Tuning a minibinder against a Nitrospira chemoreceptor zinc-binding domain protein

The target is a protein from an unclassified Nitrospira that contains a chemoreceptor zinc-binding domain. The sequence used here may be just one domain of it.

Target sequence: MARSAAVPAMSLKSSNRSRHGRARLITRIGLNRKEQNVVHKEEIMKAIGAHGMWKTRLTHAIETGKIDAAVDTVRMDNQCAFGKWLYGTSLDANDKKSPHYEECKTLHAKFHQAAAQVVELAVVGKKREAQQLMSLDGEYTKVSSKLTAAMSTWVKGMAA

The binder is an 84-residue helical minibinder.

Starting sequence: DDDDDDDEMEDILLNNLGNVEQNFLIADVFYLKYMIEQAGTPAAKAAAKKIAKKIARSVAKSKLSSSYKRRLFRVLRRLLRRLQ

Computed backbone of the complex, before any changes:
């Protein structure tokens, strides 16, 4: 069978399952699209919860002037589990071309930028300004809400 | 069981109209599920129960439809049962 980069992995028949050294180093789970959607929905739903934690974490940072991460680390969109998943190999090239992926990626990056802004203000004692970002009309609040909506829309777009 | 929770959590997302209040409450409920899955000590379980009560008050006070509030309360009750 030809290399499976352009061909679905499950549709390729190997006459021999032995290791020939032509196989990719990464072991691929042979999931059909329905099974892939279940796994992807689980990751997205997990991410909604993990990013929901940030409201509590940032509120605590404002109250104390401290957080257990560097501002630059908070700003990075590739250090959390969702970021690693977005940029990792669990999603194929077609998944990464979808409008849902692009919107979630963009909003996730903006979420980390907004969270970092709150942390910057909190650690220098500018509590009122940090609280404003987290108010109903604040930038953190708007981006956090849009990210949750985009993740919801992505889940909706996956057939059960 | 986790499968039943995932179905109800997905149902919440399928019925999301996208307004800000709805998205905040969704994030809170999903965060509660995340906490419950990590809760291994009596202290962690007590913290999760406190958060669940806060979320329930926020749902009750919200401007969301009665139908959507019932969906959120159903999930909250199921999650609280897992803390037992």
């Amino acid at each position: 069978m030809a290399r499976s980069a352009a061909v679905p992995a499950m549709s390729l028949k190997s006459s021999n399952r032995s290791r020939h050294g032509r196989a990719r180093l990464i072991t691929r789970i042979g999931l059909n699209r329905k099974e892939q959607n279940v796994v992807h929905k689980e990751e997205i739903m997990k991410a909604i919860g993990a990013h929901g934690m940030w409201k509590t974490r940032l509120t605590h940072a404002i109250e104390t002037g401290k957080i257990d991460a560097a501002v630059d680390t908070v700003r990075m969109d590739n250090q959390c589990a969702f970021g690693k998943w977005l940029y990792g190999t669990s999603l194929d090239a077609n998944d990464k071309k979808s409008p849902h992926y692009e919107e979630c990626k963009t909003l996730h990056a903006k979420f980390h930028q907004a969270a970092a802004q709150v942390v910057e203000l909190a650690v220098v004692g500018k509590k009122r300004e940090a609280q404003q970002l987290m108010s109903l009309d604040g930038e953190y609040t708007k981006v956090s809400s849009k990210l949750t909506a985009a993740m919801s829309t992505w889940v909706k777009g996956m057939a059960a | 069981d986790d499968d039943d929770d995932d179905d109800e959590m997905e149902d919440i997302l399928l019925n999301n109209l996208g307004n800000v209040e709805q998205n905040f409450l969704i994030a809170d409920v999903f965060y509660l599920k995340y906490m419950i899955e990590q809760a291994g000590t009596p202290a962690a379980k007590a913290a999760a129960k406190k958060i669940a009560k806060k979320i329930a008050r926020s749902v009750a006070k919200s401007k969301l439809s009665s139908s959507y509030k019932r969906r959120l309360f159903r999930v909250l009750r199921r999650l609280l049962r897992r803390l037992q």

The site spans two helical stretches of the target, K41 to T56 and T141 to K156, plus the loop residue L136. The binder meets it with its first two helices and the loop between them. All structures here are models, so every effect on binding is a prediction rather than a measurement. Each mutant is built on the best design so far and compared with it.

1. What does L14V do? L14, in the binder's first helix, rests against target K156. Result: Predicted binding is about the same, and the starting design stays. The shorter valine only grazes target K156 and A159, which suggests that leucine's contact contributes little.

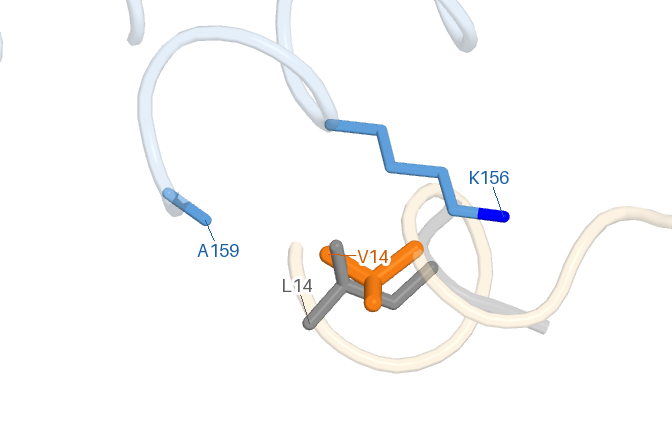
L14V near target K156 and A159, with the old side chain in gray, the new one in orange and target residues in blue. In every panel, a dashed line is a polar contact in that particular model; the discussion ignores those that don't recur across predictions.

2. How does N23D fare? N23, in the binder's second helix, hydrogen-bonds to target S145 and also touches T148 and A149. Result: The mutation is predicted to impair binding severely and is dropped. Aspartate keeps the hydrogen bond but loses target A149. The two side chains are nearly the same shape, so the likely cost is placing a charge against these uncharged residues.

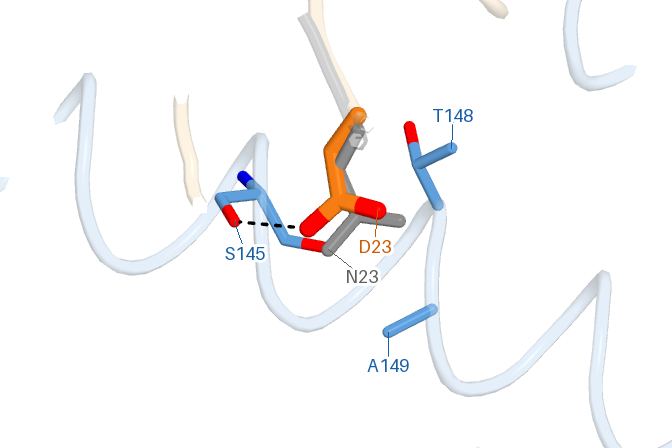
N23D with target S145, T148 and A149.

3. What about L14D? This puts a charge in place of the binder leucine that leans on target K156. Result: No real change in binding is predicted, and the starting design remains. Aspartate merely brushes target S152, while binder L13 picks up the contact with K156. Position 14 appears tolerant of both size and charge.

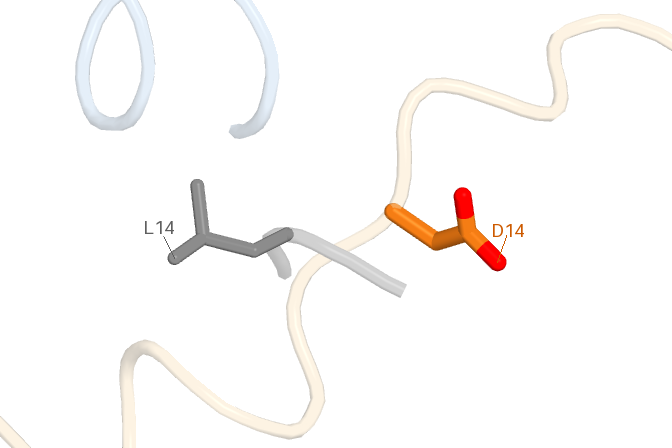
L14D, with the old binder laid onto the new pose and no target residue close enough to draw.

4. What happens with M9A/N16D/N23G? Binder M9 grazes target M45, the loop residue N16 hydrogen-bonds to target S152 and K156, and N23 bonds to target S145. Result: A large loss of binding is predicted, so the mutant is set aside. The pose shifts, A9 and D16 make no lasting contact, and G23 hardly reaches the target. Lost hydrogen bonds are a plausible cause, though the three effects cannot be separated.

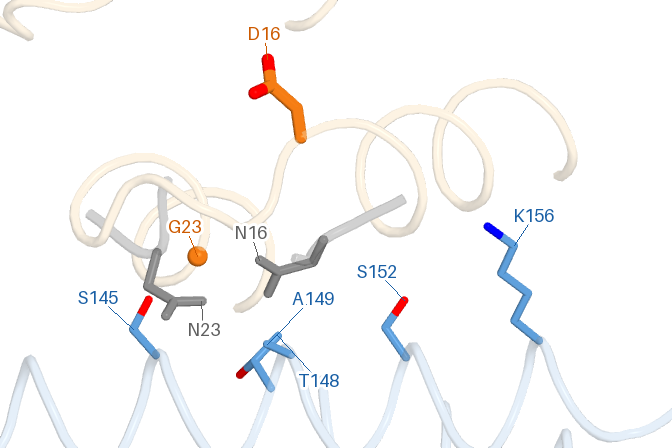
N23G and N16D with target S145, T148, A149, S152 and K156.

5. How does V20Y/D28E/F30K do? All three sit in the binder's second helix: V20 touches target S145, D28 lightly contacts K55, and F30 covers M45 and I48. Result: Together they are predicted to impair binding greatly and are discarded. The mutant has no reliable pose from which to read contacts. Lysine may suit the greasy patch poorly, or tyrosine may crowd position 20.

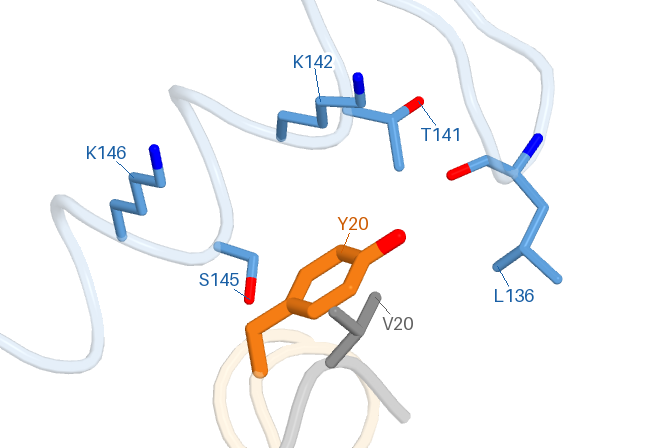
V20Y laid onto the earlier design's pose, with target L136, T141, K142, S145 and K146.

6. What comes of D6T/E10S/N16S? Binder D6 touches target M45 near the like-charged E42. Binder E10 forms a salt bridge with target K41 and touches V155, while N16 bonds to target S152 and K156. Result: Predicted binding falls sharply, and none of these is kept. T6 and S10 only skim target M45, and S16 skims K156. Thinning several contacts at once probably outweighs any relief from charge repulsion.

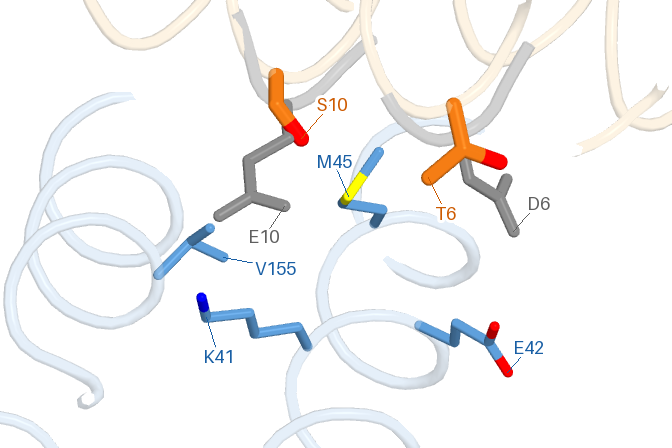
E10S and D6T with target K41, E42, M45 and V155.

7. What does N16S/I26M/F30S do? Besides N16's hydrogen bonds, this alters binder I26, which lies against target T148, and binder F30, over target M45 and I48. Result: This set is predicted to impair binding heavily and is dropped. Modeling finds no trustworthy pose. Serine could hardly cover the hydrophobic patch as phenylalanine does, but the other mutations may share the blame.

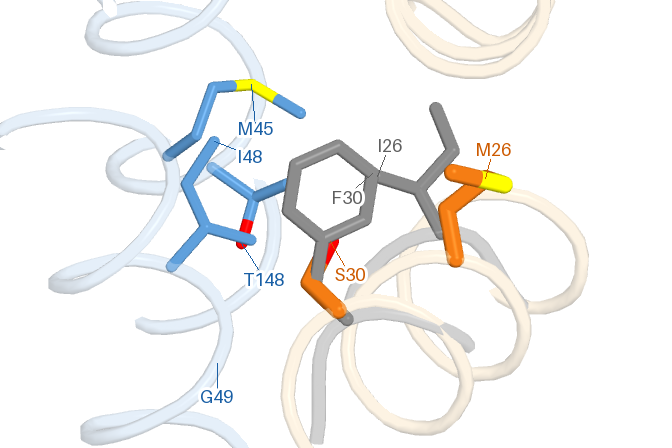
F30S and I26M with target M45, I48, G49 and T148.

8. How does A27E fare? A27, in the binder's second helix, is only in light contact with target I48, G52 and T148. Result: The mutation is predicted to improve binding, giving a new best design so far. Glutamate hydrogen-bonds to target H51, S144 and T148 and forms a salt bridge with K55, although binder I26 loses touch with T148. The longer side chain seems to reach polar partners on both target helices that alanine leaves unused.

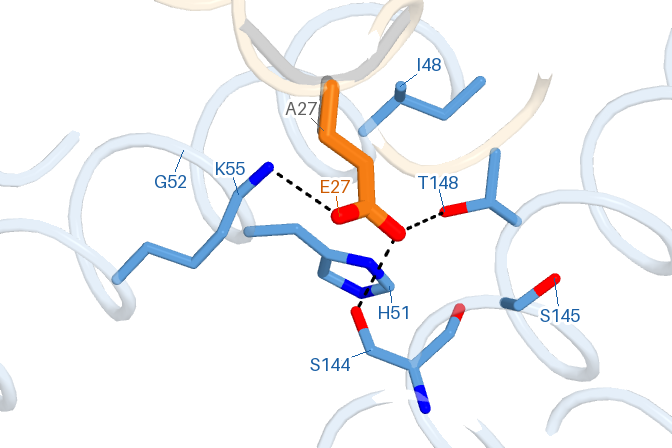
A27E, with the old binder laid onto the new pose, beside target I48, H51, G52, K55, S144, S145 and T148.

9. What happens with F24D/Y31F/Y68L? Binder F24 touches target K55, L136 and T141, with a backbone hydrogen bond to K55. Binder Y31 lies over target G49, G52 and M53, and Y68, in the fourth helix, has no regular target contact. Result: Predicted binding improves, and all three join A27E in the best design so far. The pose shifts. D24 forms a salt bridge with target K55 and still touches L136 and T141, F31 covers G52 and M53, and L68 stays off the interface. The charge pair may help, but this mutant cannot assign credit.

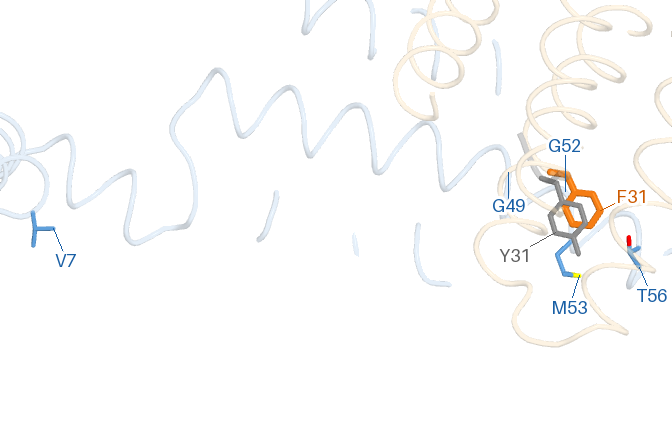
Y31F with target V7, G49, G52, M53 and T56.

10. What about E10N? In the new pose, binder E10 pairs with target K41 and rests on M45. Result: Binding is predicted to be essentially unchanged, so E10 stays. Asparagine keeps the M45 contact without the salt bridge. That charge pair evidently adds little, perhaps because water competes for it.

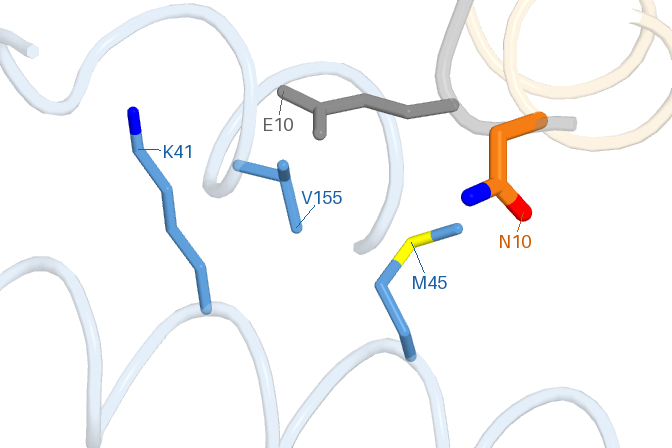
E10N with target K41, M45 and V155.

11. How does D6M/L13H/Y34M do? Binder D6 now just brushes target M45. Binder L13 sits against target I48 and S152, and Y34, in the second helix, spans target K46, G49 and A50. Result: The trio is predicted to impair binding badly and is not kept. M6 settles onto target M45, H13 hydrogen-bonds to S152 but leaves I48 for T148, and M34 reaches only G49. Reduced cover of the target's K46 to A50 stretch may explain the loss.

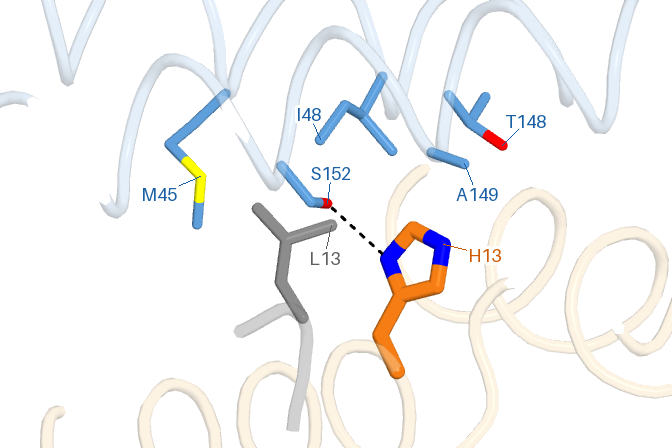
L13H with target M45, I48, T148, A149 and S152.

12. What comes of L13N/V20H/E27D? Binder L13 contacts target I48 and S152, V20 nestles among target L136, T141 and S145, and E27 hydrogen-bonds to target S144 and T148. Result: The prediction is a steep drop in binding, and the mutant is discarded. No dependable pose emerges. Making two hydrophobic contacts polar while shortening the glutamate offers several possible causes.

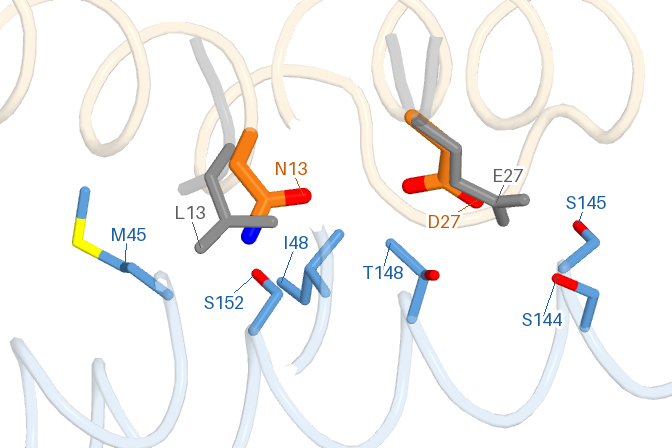
E27D and L13N laid onto the earlier design's pose, with target M45, I48, S144, S145, T148 and S152.

13. What does E27D do alone? It takes one carbon out of the binder side chain that bonds to target S144 and T148. Result: This too is predicted to impair binding severely, so glutamate stays. Aspartate holds target T148 but misses S144, and binder V20 and D24 lose target L136. With the charge unchanged, reach appears to be what counts.

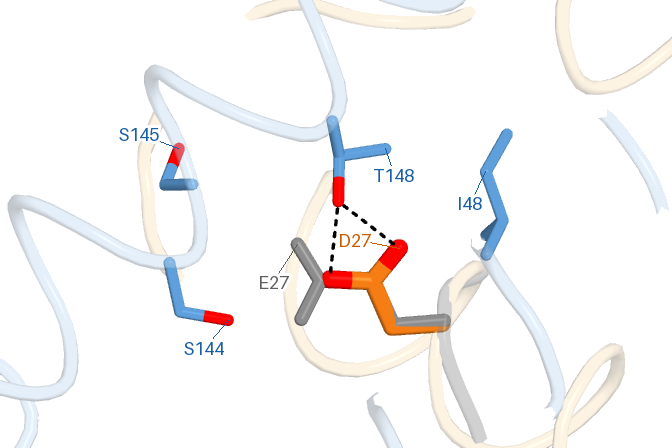
E27D with target I48, S144, S145 and T148.

14. How does D28N/F30V/F31L fare? Binder D28 now forms a salt bridge with target K55, while F30 covers target M45 and I48, and F31 covers G52 and M53. Result: Predicted binding suffers greatly, and the set is dropped. In a shifted pose, N28 only grazes target G52, V30 moves to G49, and L31 touches G49 and M53. Losing two broad rings and a charge pair probably loosens the fit, with no single culprit identified.

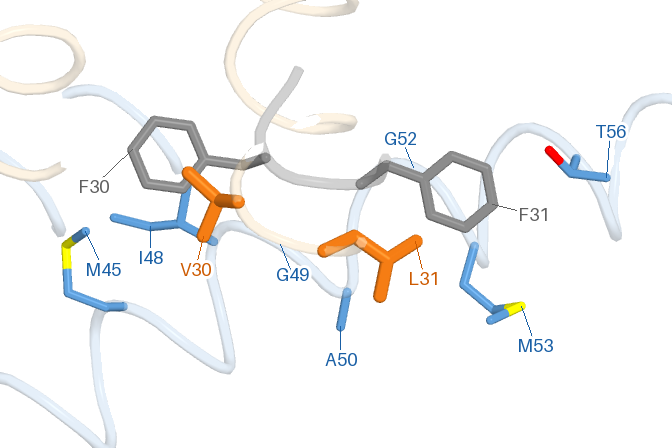
F31L and F30V with target M45, I48, G49, A50, G52, M53 and T56.

15. What about E21Y? E21, early in the binder's second helix, touches target L136. Result: Tyrosine is predicted to impair binding substantially and is not kept. It still touches target L136, but binder V20 loses that contact and N23 fits less closely against target S145. The bulky ring may displace its neighbors, though its own contacts do not explain the loss.

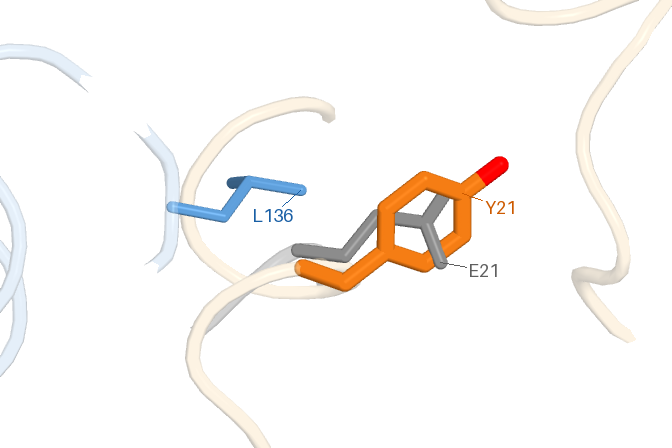
E21Y with target L136.

16. What happens with V20N? Binder V20 fills the space between target L136, T141 and S145. Result: A large decline in binding is predicted, so valine stays. Asparagine retains only a slight touch on target S145, and binder L13, further off, loses target I48. This spot seems to suit a compact nonpolar side chain.

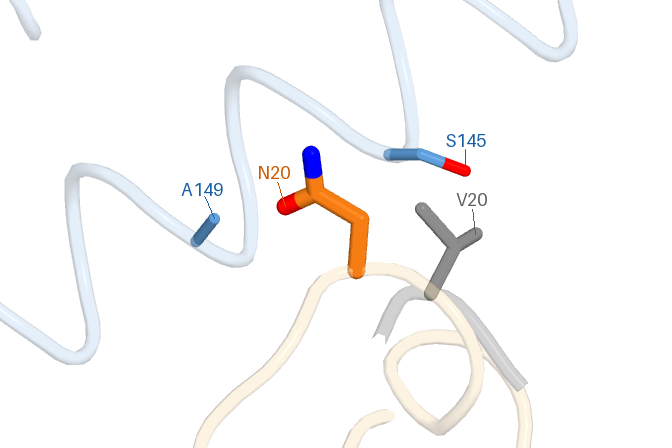
V20N, with the old binder laid onto the new pose, beside target S145 and A149.

17. What does F31Y do? It restores the original hydroxyl to the binder ring lying on target G52 and M53. Result: The reversal is predicted to impair binding, and phenylalanine stays. Tyrosine touches the same two residues, while binder Y34 loses target G49. The hydroxyl may be awkward on this nonpolar surface, which suggests that Y31F contributes to the gain in mutant 9.

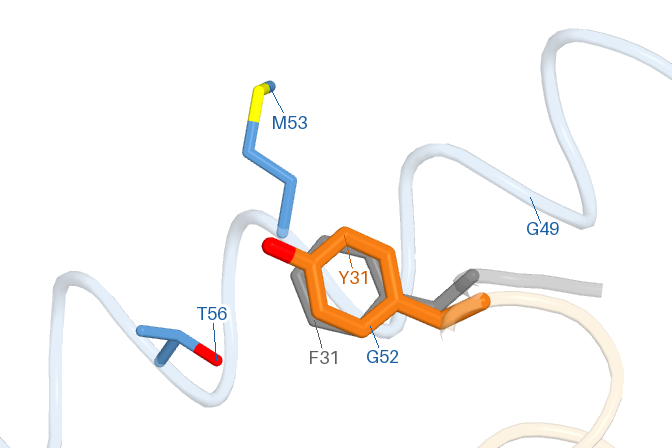
F31Y with target G49, G52, M53 and T56.

18. How does N23L fare? Binder N23 still rests on target S145 and hydrogen-bonds to it. Result: Leucine is predicted to impair binding strongly and is dropped. It keeps the contact but cannot make the side-chain hydrogen bond. Since aspartate makes that bond and also does poorly, the position appears to need a group that is polar yet neutral.

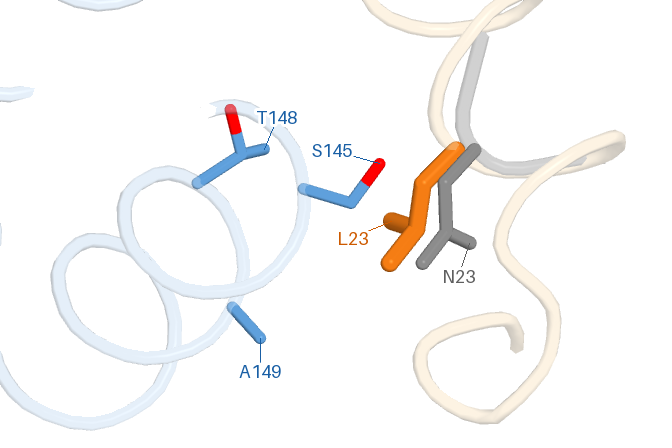
N23L with target S145, T148 and A149.

The best design overall is mutant 9, which carries F24D/A27E/Y31F/Y68L relative to the start. It is predicted to bind far better than the starting design, and its interface is modeled with confidence.

Final sequence: DDDDDDDEMEDILLNNLGNVEQNDLIEDVFFLKYMIEQAGTPAAKAAAKKIAKKIARSVAKSKLSSSLKRRLFRVLRRLLRRLQ

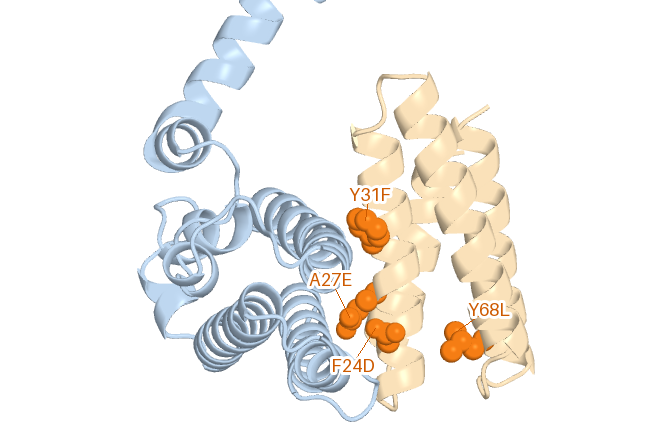
The final complex, with the target in pale blue, the binder in pale orange and the side chains that differ from the start as orange spheres.

So what does this target want? The predictions favor a binder anchored by its second helix. The clearest preferences are a compact nonpolar valine at 20 beside target L136 and T141, a neutral asparagine at 23 for target S145, a glutamate at 27 long enough for target S144 and T148, and phenylalanine rather than tyrosine at 31 over target G52 and M53. Glutamate is also preferred to tyrosine at 21.

Evidence from combined mutations is less direct. It favors acidic residues at 24 and 28 facing target K55, hydrophobic L13 and F30 around target I48 and M45, and Y34 across target K46, G49 and A50. Binder positions 10 and 14 tolerate the single mutations tried there. The predictions argue against shortening E27, making V20 polar, putting a charged or greasy residue at 23, and adding a bulky ring at 21.